# Nanobody swaps against an RNA ribose methyltransferase domain

The surface this nanobody covers is a patch of helices, strands and loops where acidic side chains lie beside aliphatic ones. It belongs to an RNA 2-O ribose methyltransferase substrate binding domain-containing protein from the Parcubacteria group. All structures and outcomes here are computed, and none is measured.

Target sequence: MLEKSVLKHLTKLKLKKNRKEELEFVVEGLKGVNDALTSAMEVILVVIDGKLRDEKDFVDIIKKAENKGVAVTYCGRQDIDKIKDTETFSGILAVIAQRNSTLDNFDDGPIICLEDINDPGNLGTIIRTADWFGFKNILLSSDTVDVYNPKTVRSTMGSVFHLNFFKTANLFQTLEKIKKEYEYKLYALDLNGEDYKKIKSENKVVYIFGSESHGISPDIEKIVDKSYTIPGQGKAESLNVAVSAAIIMSHLS

Starting nanobody: QVQLQESGGGLVQAGGSLTLSCAVSGLTSSIYAMGWFRQAPGKEREFVAAIYVHIGVTYYTDSVKGRFTISRDNAKNTVFLQMNSLKPEDTAVYYCAALLTRYNYRISNPEDYDYWGQGTQVTVSS

In silico complex, binder last:
């Protein structure tokens, strides 16, 4: 049975408002918790279903947490309905401190920039795809969905722990700074522009993806160096943004 | 401003026990975690233990696990370090520290802590 303060806190973290106030988030599942424990992120607490503590996979992850000095606590049946994120509790979760990189903390290399990406599933897929192809740096507009949204976290399949995220208050100003001070080129991916197959892989490029409904904002279009498109041959008006990002990142890798 | 004052240090024989206290005053914002660090002569300041104030969860370096216990008075701004089975290698100046920043930190990294006490000497004789 969980201590009352822990149970109350886990319940609070279900709500976006409280994740924003506490600057913490939750990952559920053996894979996600294992990825958190092997990452640079600060794991505050691991919670395990007390009935599972002697199962092999849980014994192994308890050892990993203990070797890193991370506290492990156990929940009972009466706790599970209050703490689970989905219909079926996977038997484990972790509380993790959020991170927000700065431009100075990005790795060398290209930046994936996301403006107004509203769907957690699409965001999670883009993050996972970026990790797969070796794109380490993700720049996010303020109106993009929360990286630490539970659905987004699940959709990344652990990739949320491997990348650098910078959520900026002002995307236009941030892109101007990157262009002028860090000497990056800005490439927009939209319905209009040159064939994406003409893009050459370069180290100092920001690849900008906009919302499916509005594309890239007019202010940002003014400072873009080049625009590229994925040519279509059918009647569909556009591709899903996660699919578009995957095609571009595959070409550049 | 946050002010931290350690007490409880002193000379003790190997195998003995001490309890360190850290009184917190002048608080104008929420403290997120409290930590204990130590520094032996000629060495870097090293992490000993921490407690997350909001959930009471504790964190220890390997060399003190099972021997040291960090705790907090629920009603007061006081943090304790109970040190048992003391060894000569535990000899150091012990510092308490307060962490107010909730992200982009490591609980074991002294550079991430915002406020520090003056330290209290613990000497363990053989």
């Amino acid at each position: 049975m969980l201590e009352k303060s822990v149970l109350k806190h886990l319940t609070k973290l279900k709500l976006k408002k409280n994740r924003k106030e506490e600057l913490e988030f939750v990952v559920e599942g053996l894979k996600g918790v294992n990825d958190a424990l092997t990452s640079a992120m600060e794991v505050i607490l691991v919670v395990i279903d007390g009935k599972l503590r002697d199962e092999k996979d849980f014994v192994d992850i308890i050892k990993k947490a203990e070797n890193k000095g991370v506290a492990v606590t156990y929940c009972g049946r009466q706790d599970i309905d209050k703490i689970k994120d989905t219909e079926t509790f996977s038997g484990i979760l972790a509380v993790i401190a959020q991170r927000n990189s700065t431009l100075d903390n990005f790795d060398d290399g290209p930046i994936i920039c996301l403006e107004d990406i509203n769907d957690p599933g699409n965001l999670g897929t883009i993050i996972r795809t970026a990790d797969w192809f070796g794109f380490k740096n993700i720049l996010l507009s303020s109106d993009t969905v929360d990286v630490y949204n539970p659905k987004t976290v699940r959709s990344t399949m652990g990739s949320v722990f491997h990348l650098n995220f910078f959520k900026t208050a002002n995307l236009f100003q941030t892109l101007e700074k990157i262009k002028k001070e860090y000497e990056y080129k800005l490439y927009a991916l939209d319905l209009n522009g040159e064939d994406y197959k003409k893009i050459k892989s370069e180290n100092k490029v920001v690849y900008i993806f906009g919302s499916e409904s509005h594309g890239i904002s007019p202010d940002i279009e003014k400072i873009v160096d080049k625009s590229y498109t994925i040519p279509g041959q059918g009647k569909a008006e556009s591709l899903n943004v996660a699919v578009s990002a995957a095609i571009i990142m595959s070409h550049l890798s | 401003q946050v002010q931290l004052q350690e007490s409880g240090g002193g000379l003790v024989q190997a195998g003995g026990s001490l309890t360190l206290s850290c009184a917190v005053s002048g608080l104008t914002s929420s403290i997120y975690a409290m930590g204990w660090f130590r520094q032996a002569p000629g060495k870097e300041r090293e992490f000993v233990a921490a407690i997350y104030v909001h959930i009471g969860v504790t964190y220890y370096t390997d060399s003190v696990k099972g021997r040291f216990t960090i705790s907090r008075d629920n009603a007061k701004n006081t943090v304790f370090l109970q040190m048992n089975s003391l060894k000569p290698e535990d000899t150091a100046v012990y510092y308490c520290a307060a962490l107010l920043t909730r992200y982009n930190y490591r609980i074991s990294n002294p550079e991430d802590y915002d406020y520090w006490g003056q330290g209290t000497q613990v000497t363990v004789s053989s």

Numbering is sequential along each chain, with no antibody scheme. At the start, the binder's CDR1 reaches target E24, CDR2 stretches from target H9 across I44 and L45 to V70, and CDR3 covers target E22, L23, E42 and A97. Each variant is compared with the parent, the best design so far. Swaps always refer to the binder.

## Y52S, Y59F and Y103A

This variant is predicted to bind much more weakly. In the parent, CDR2's Y52 hydrogen-bonds to target E42 and rests on I44, its neighbour Y59 covers target G69 and V70, and CDR3's Y103 meets target L23. Two rings and a hydroxyl go at once and no reliable pose remains, so no one swap can be blamed.

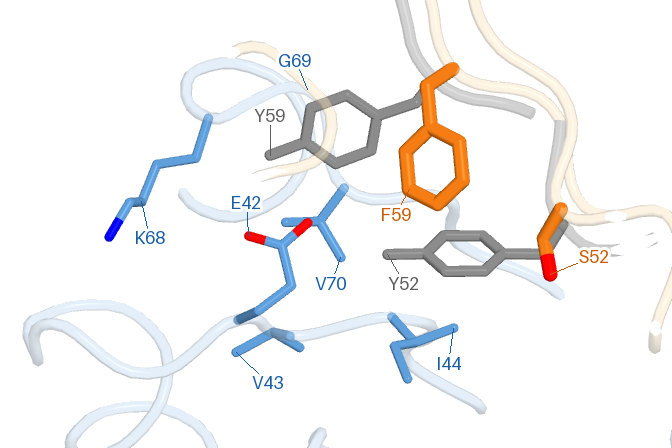
Y52S and Y59F near target E42, I44, G69 and V70, with old side chains gray, new ones orange and target residues blue. Dashes in these pictures mark polar contacts in a single prediction; a bond that most other predictions lack is treated as absent in the text.

## Y103D and Y105D

Predicted affinity decreases sharply. These CDR3 tyrosines lie against target L23 and against target E42 and A97, respectively. Aspartates offer little nonpolar surface and could repel E42, which may be why the complex cannot be placed with confidence.

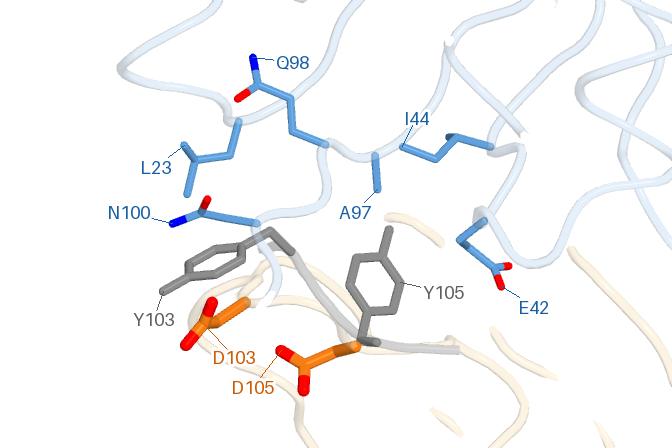
Y103D and Y105D, laid onto the parent's pose, near target L23, E42 and A97.

## V57L

With leucine at this CDR2 position, the nanobody is predicted to bind much more weakly. It touches target L45 as valine does, while binder Y59 and R106 gain contact with target A71 and A40. These contacts do not explain the drop, though the longer side chain may fit poorly.

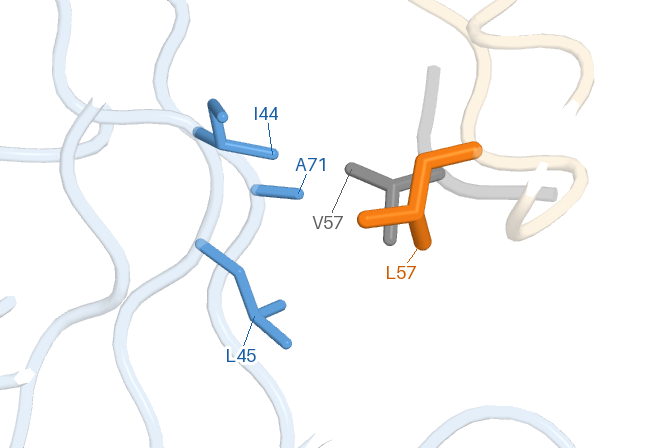
V57L beside target I44, L45 and A71.

## H54L, V57L and Y103M

Predicted affinity decreases greatly, and the pose becomes uncertain. Leucine cannot make the hydrogen bonds that CDR2's H54 forms with target H9 and E24, and methionine replaces the ring on target L23. V57L is costly alone, however, so the other swaps cannot be judged.

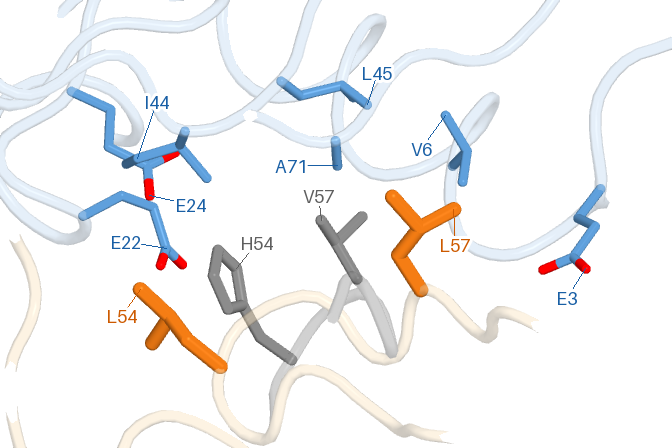
H54L and V57L near target E24, I44 and L45.

## I55Q

This single CDR2 swap is predicted to bind much more weakly. The parent's isoleucine leans on target H9, whereas glutamine yields no dependable pose. The position probably needs a nonpolar side chain.

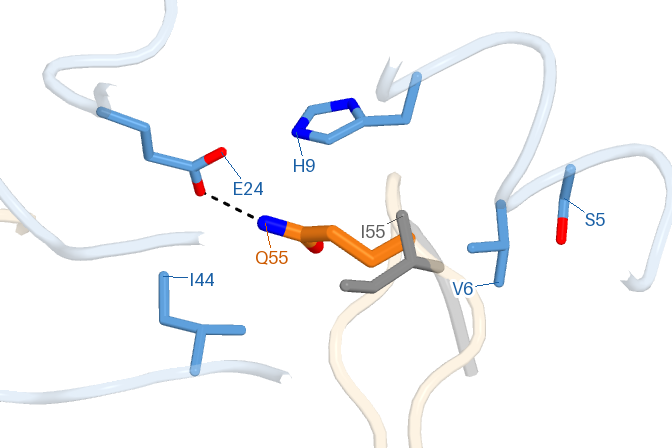
I55Q near target V6, H9 and I44.

## Y52V

A large decrease in predicted affinity follows, with no trustworthy placement of the nanobody. Valine is hydrophobic, but it has no hydroxyl for target E42 and is probably too short to cover target I44 as the ring does.

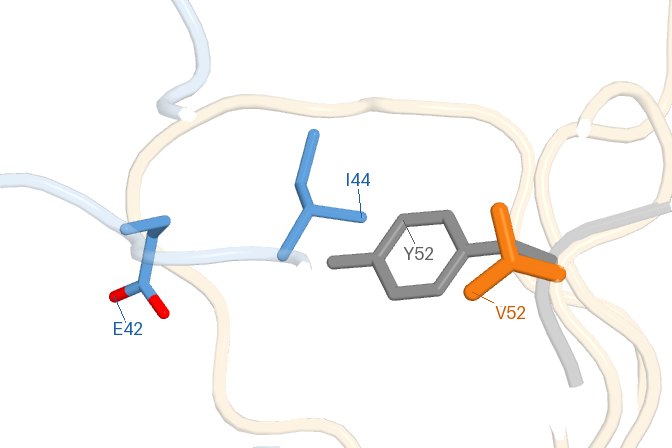
Y52V beside target E42 and I44.

## M34V and V57A

Predicted affinity increases, and this variant becomes the parent. CDR1 position 34 makes no lasting target contact before or after. A57 keeps target L45 and adds I44, while binder Y32 and I55 gain packing against target E24 and L45. Together with V57L, this suggests that a small residue lets CDR2 sit closer, although M34V may contribute indirectly.

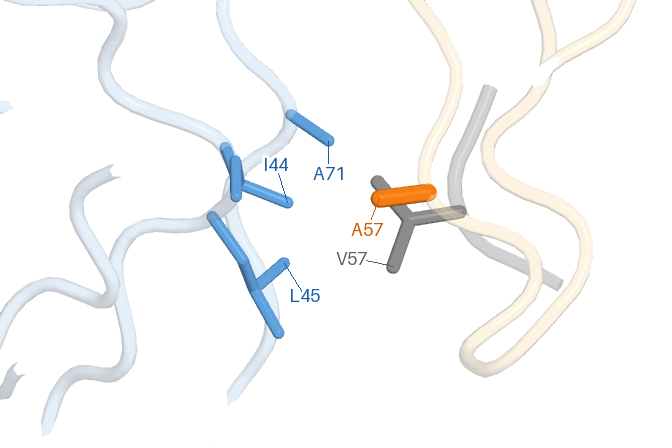
V57A beside target I44, L45 and A71.

## Y52R, Y59R and R106I

The variant is predicted to bind much more weakly than the new parent, and its pose is unresolved. Arginines replace the rings on target I44 and on target K68 to V70, perhaps meeting repulsion from K68. In CDR3, isoleucine cannot keep R106's salt bridge to target E42.

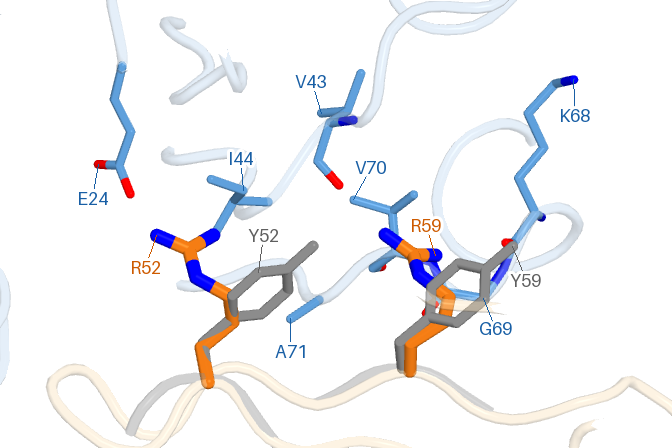
Y52R and Y59R, laid onto the parent's pose, near target I44, K68, G69 and V70.

## Y59H, N104P and R106N

Here predicted affinity decreases. H59 trades a hydrogen bond to the target's K68 backbone for bonds to the backbone of V43, I44 and G69. In CDR3, P104 touches target R99 and N100 but loses asparagine's hydrogen bond to the N100 backbone, and N106 only grazes target E42. The CDR3 losses may outweigh the gains.

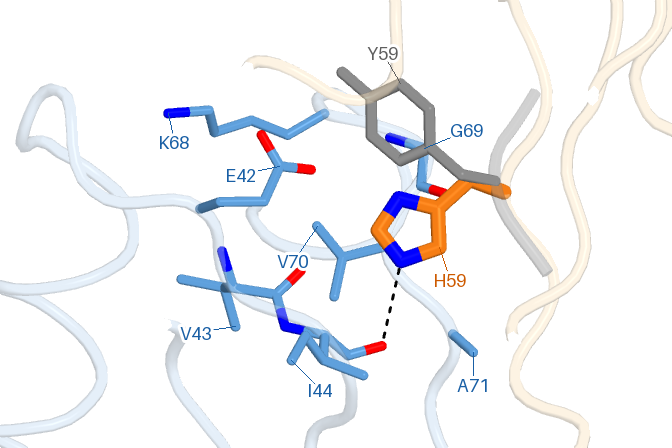
Y59H among target V43, I44, K68 and G69.

## Y32F and Y105H

This pair is predicted to bind much more weakly. Without its hydroxyl, CDR1's F32 loses the hydrogen bond to target E24 and hardly reaches it. The smaller H105 keeps target E42 but gives up A97. Either loss could matter, and new hydrogen bonds from binder Y52 and Y59 do not appear to compensate.

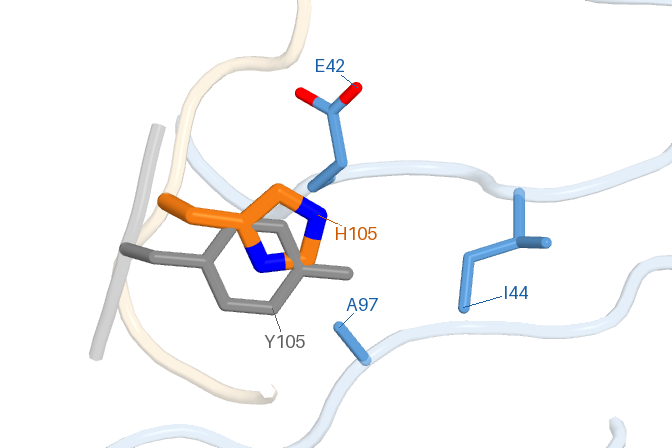
Y105H near target E42, I44 and A97.

## Y103L

The leucine variant is predicted to bind more tightly and is carried forward. Tyrosine packs against target L23, while leucine also reaches Q98 and R99. Its branched, nonpolar shape seems to fit better between L23 and that loop.

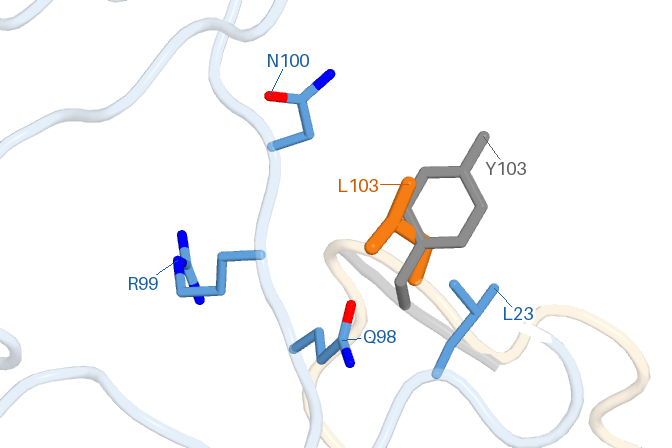
Y103L among target L23, Q98, R99 and N100.

## T58V, R106K and I107T

Predicted affinity decreases with these swaps. CDR2 position 58 stays at the margin of the interface. K106 keeps the hydrogen bond to the target's A40 backbone but loses the E42 salt bridge, and T107 hydrogen-bonds to E42 where isoleucine rests against it. Binder R102 also loses target E22 and L23, so the cost may be spread along CDR3.

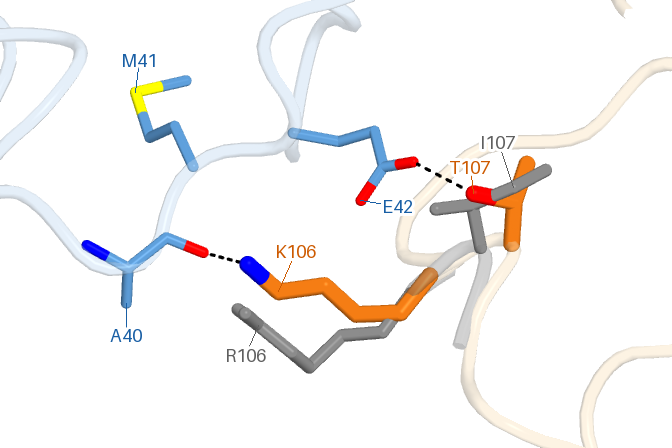
R106K and I107T near target A40, M41 and E42.

## Y52Q and Y105I

This combination is predicted to bind much more weakly. It removes the rings covering target I44 and target E42 and A97, and no convincing pose emerges. As with the earlier swaps of Y52, losing that ring may be enough.

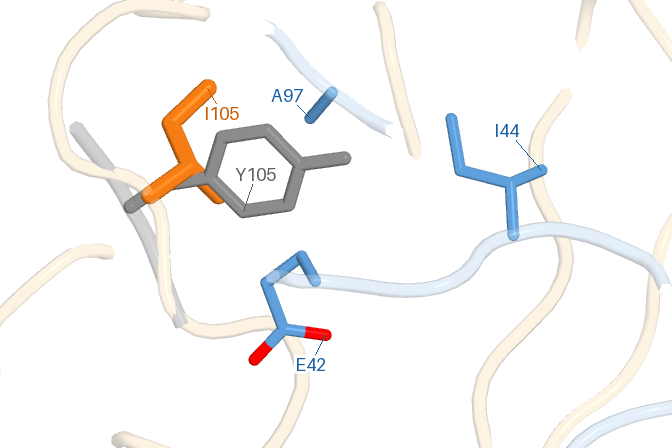
Y105I, laid onto the parent's pose, near target E42, I44 and A97.

## Y59I, T101K and R102K

Predicted affinity increases, making this the next parent. I59 keeps target G69 but loses V70 and the hydrogen bond to the K68 backbone. In CDR3, T101 has no stable contact, whereas K101 forms a salt bridge with target E22, hydrogen-bonds to the E21 backbone and lies along E22 and L23. K102 gives up arginine's bridge to E22 and only brushes L23. Position 101 may be the better place for the charge, but no variant isolates it.

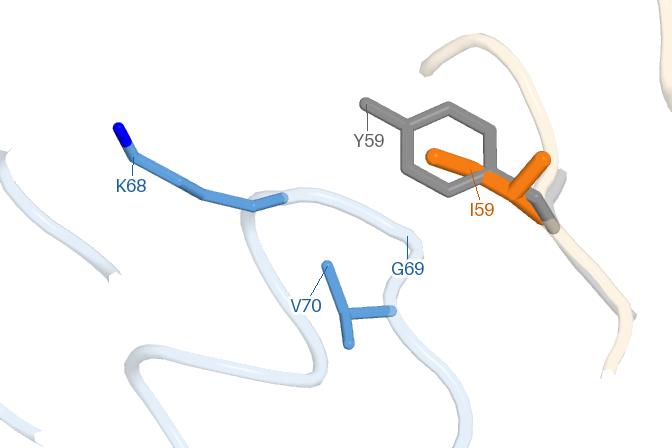
Y59I beside target K68, G69 and V70.

## Y52M and N104R

The nanobody is now predicted to bind much more weakly, without a well-defined pose. Flexible methionine replaces the ring on target I44. Arginine replaces the asparagine bonded to the target's N100 backbone and may bring positive charge close to target R99.

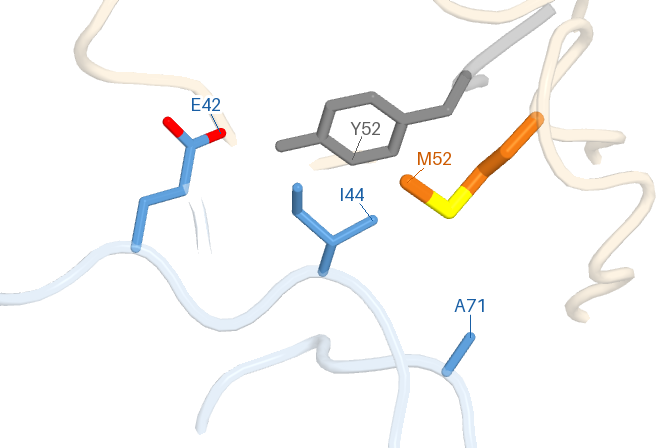
Y52M near target E42, I44 and A71.

## R106V

Predicted affinity is essentially unchanged, and the parent stays. Arginine bonds to the target's A40 backbone and E42 but also sits near the like-charged R99, while valine makes only glancing contact. Lost attraction and relieved repulsion may cancel, which cautions against blaming position 106 for the earlier decreases.

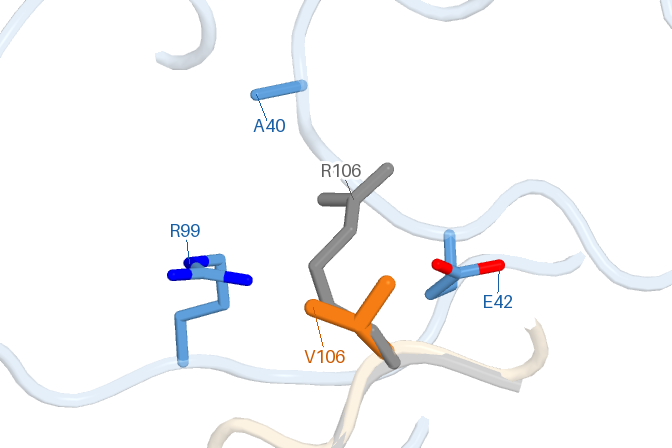
R106V near target A40, E42 and R99.

## The final design

The best design carries M34V, V57A, Y59I, T101K, R102K and Y103L. It is predicted to bind much more tightly than the start, with a confidently modelled interface.

Final sequence: QVQLQESGGGLVQAGGSLTLSCAVSGLTSSIYAVGWFRQAPGKEREFVAAIYVHIGATIYTDSVKGRFTISRDNAKNTVFLQMNSLKPEDTAVYYCAALLKKLNYRISNPEDYDYWGQGTQVTVSS

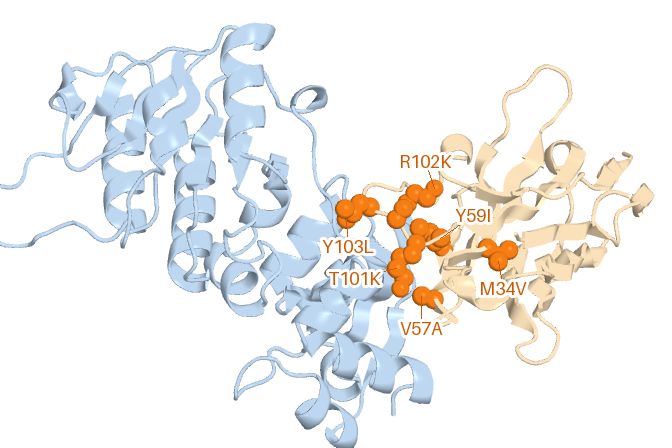
The final complex, with the target pale blue, the binder pale orange and side chains that differ from the start as orange spheres.

## What this target wants

The predictions favor a close, nonpolar fit of CDR2 over target I44 and L45: tyrosine at binder position 52, isoleucine at 55 and a small residue such as alanine at 57. Every variant that replaces Y52 loses its pose. Binder Y32 and H54 supply hydrogen bonds to target E24 and Y105 covers target E42 and A97, so all three seem worth keeping, although none is swapped alone.

In CDR3, the predictions favor leucine at 103 against target L23, Q98 and R99. With less certainty, they favor lysine at 101 facing target E22 and asparagine at 104 for the target's N100 backbone. Position 106 tolerates valine, and 59 need not be aromatic. They argue against leucine at 57, glutamine at 55, paired aspartates at 103 and 105, and treating extra contacts as a guarantee of higher predicted affinity.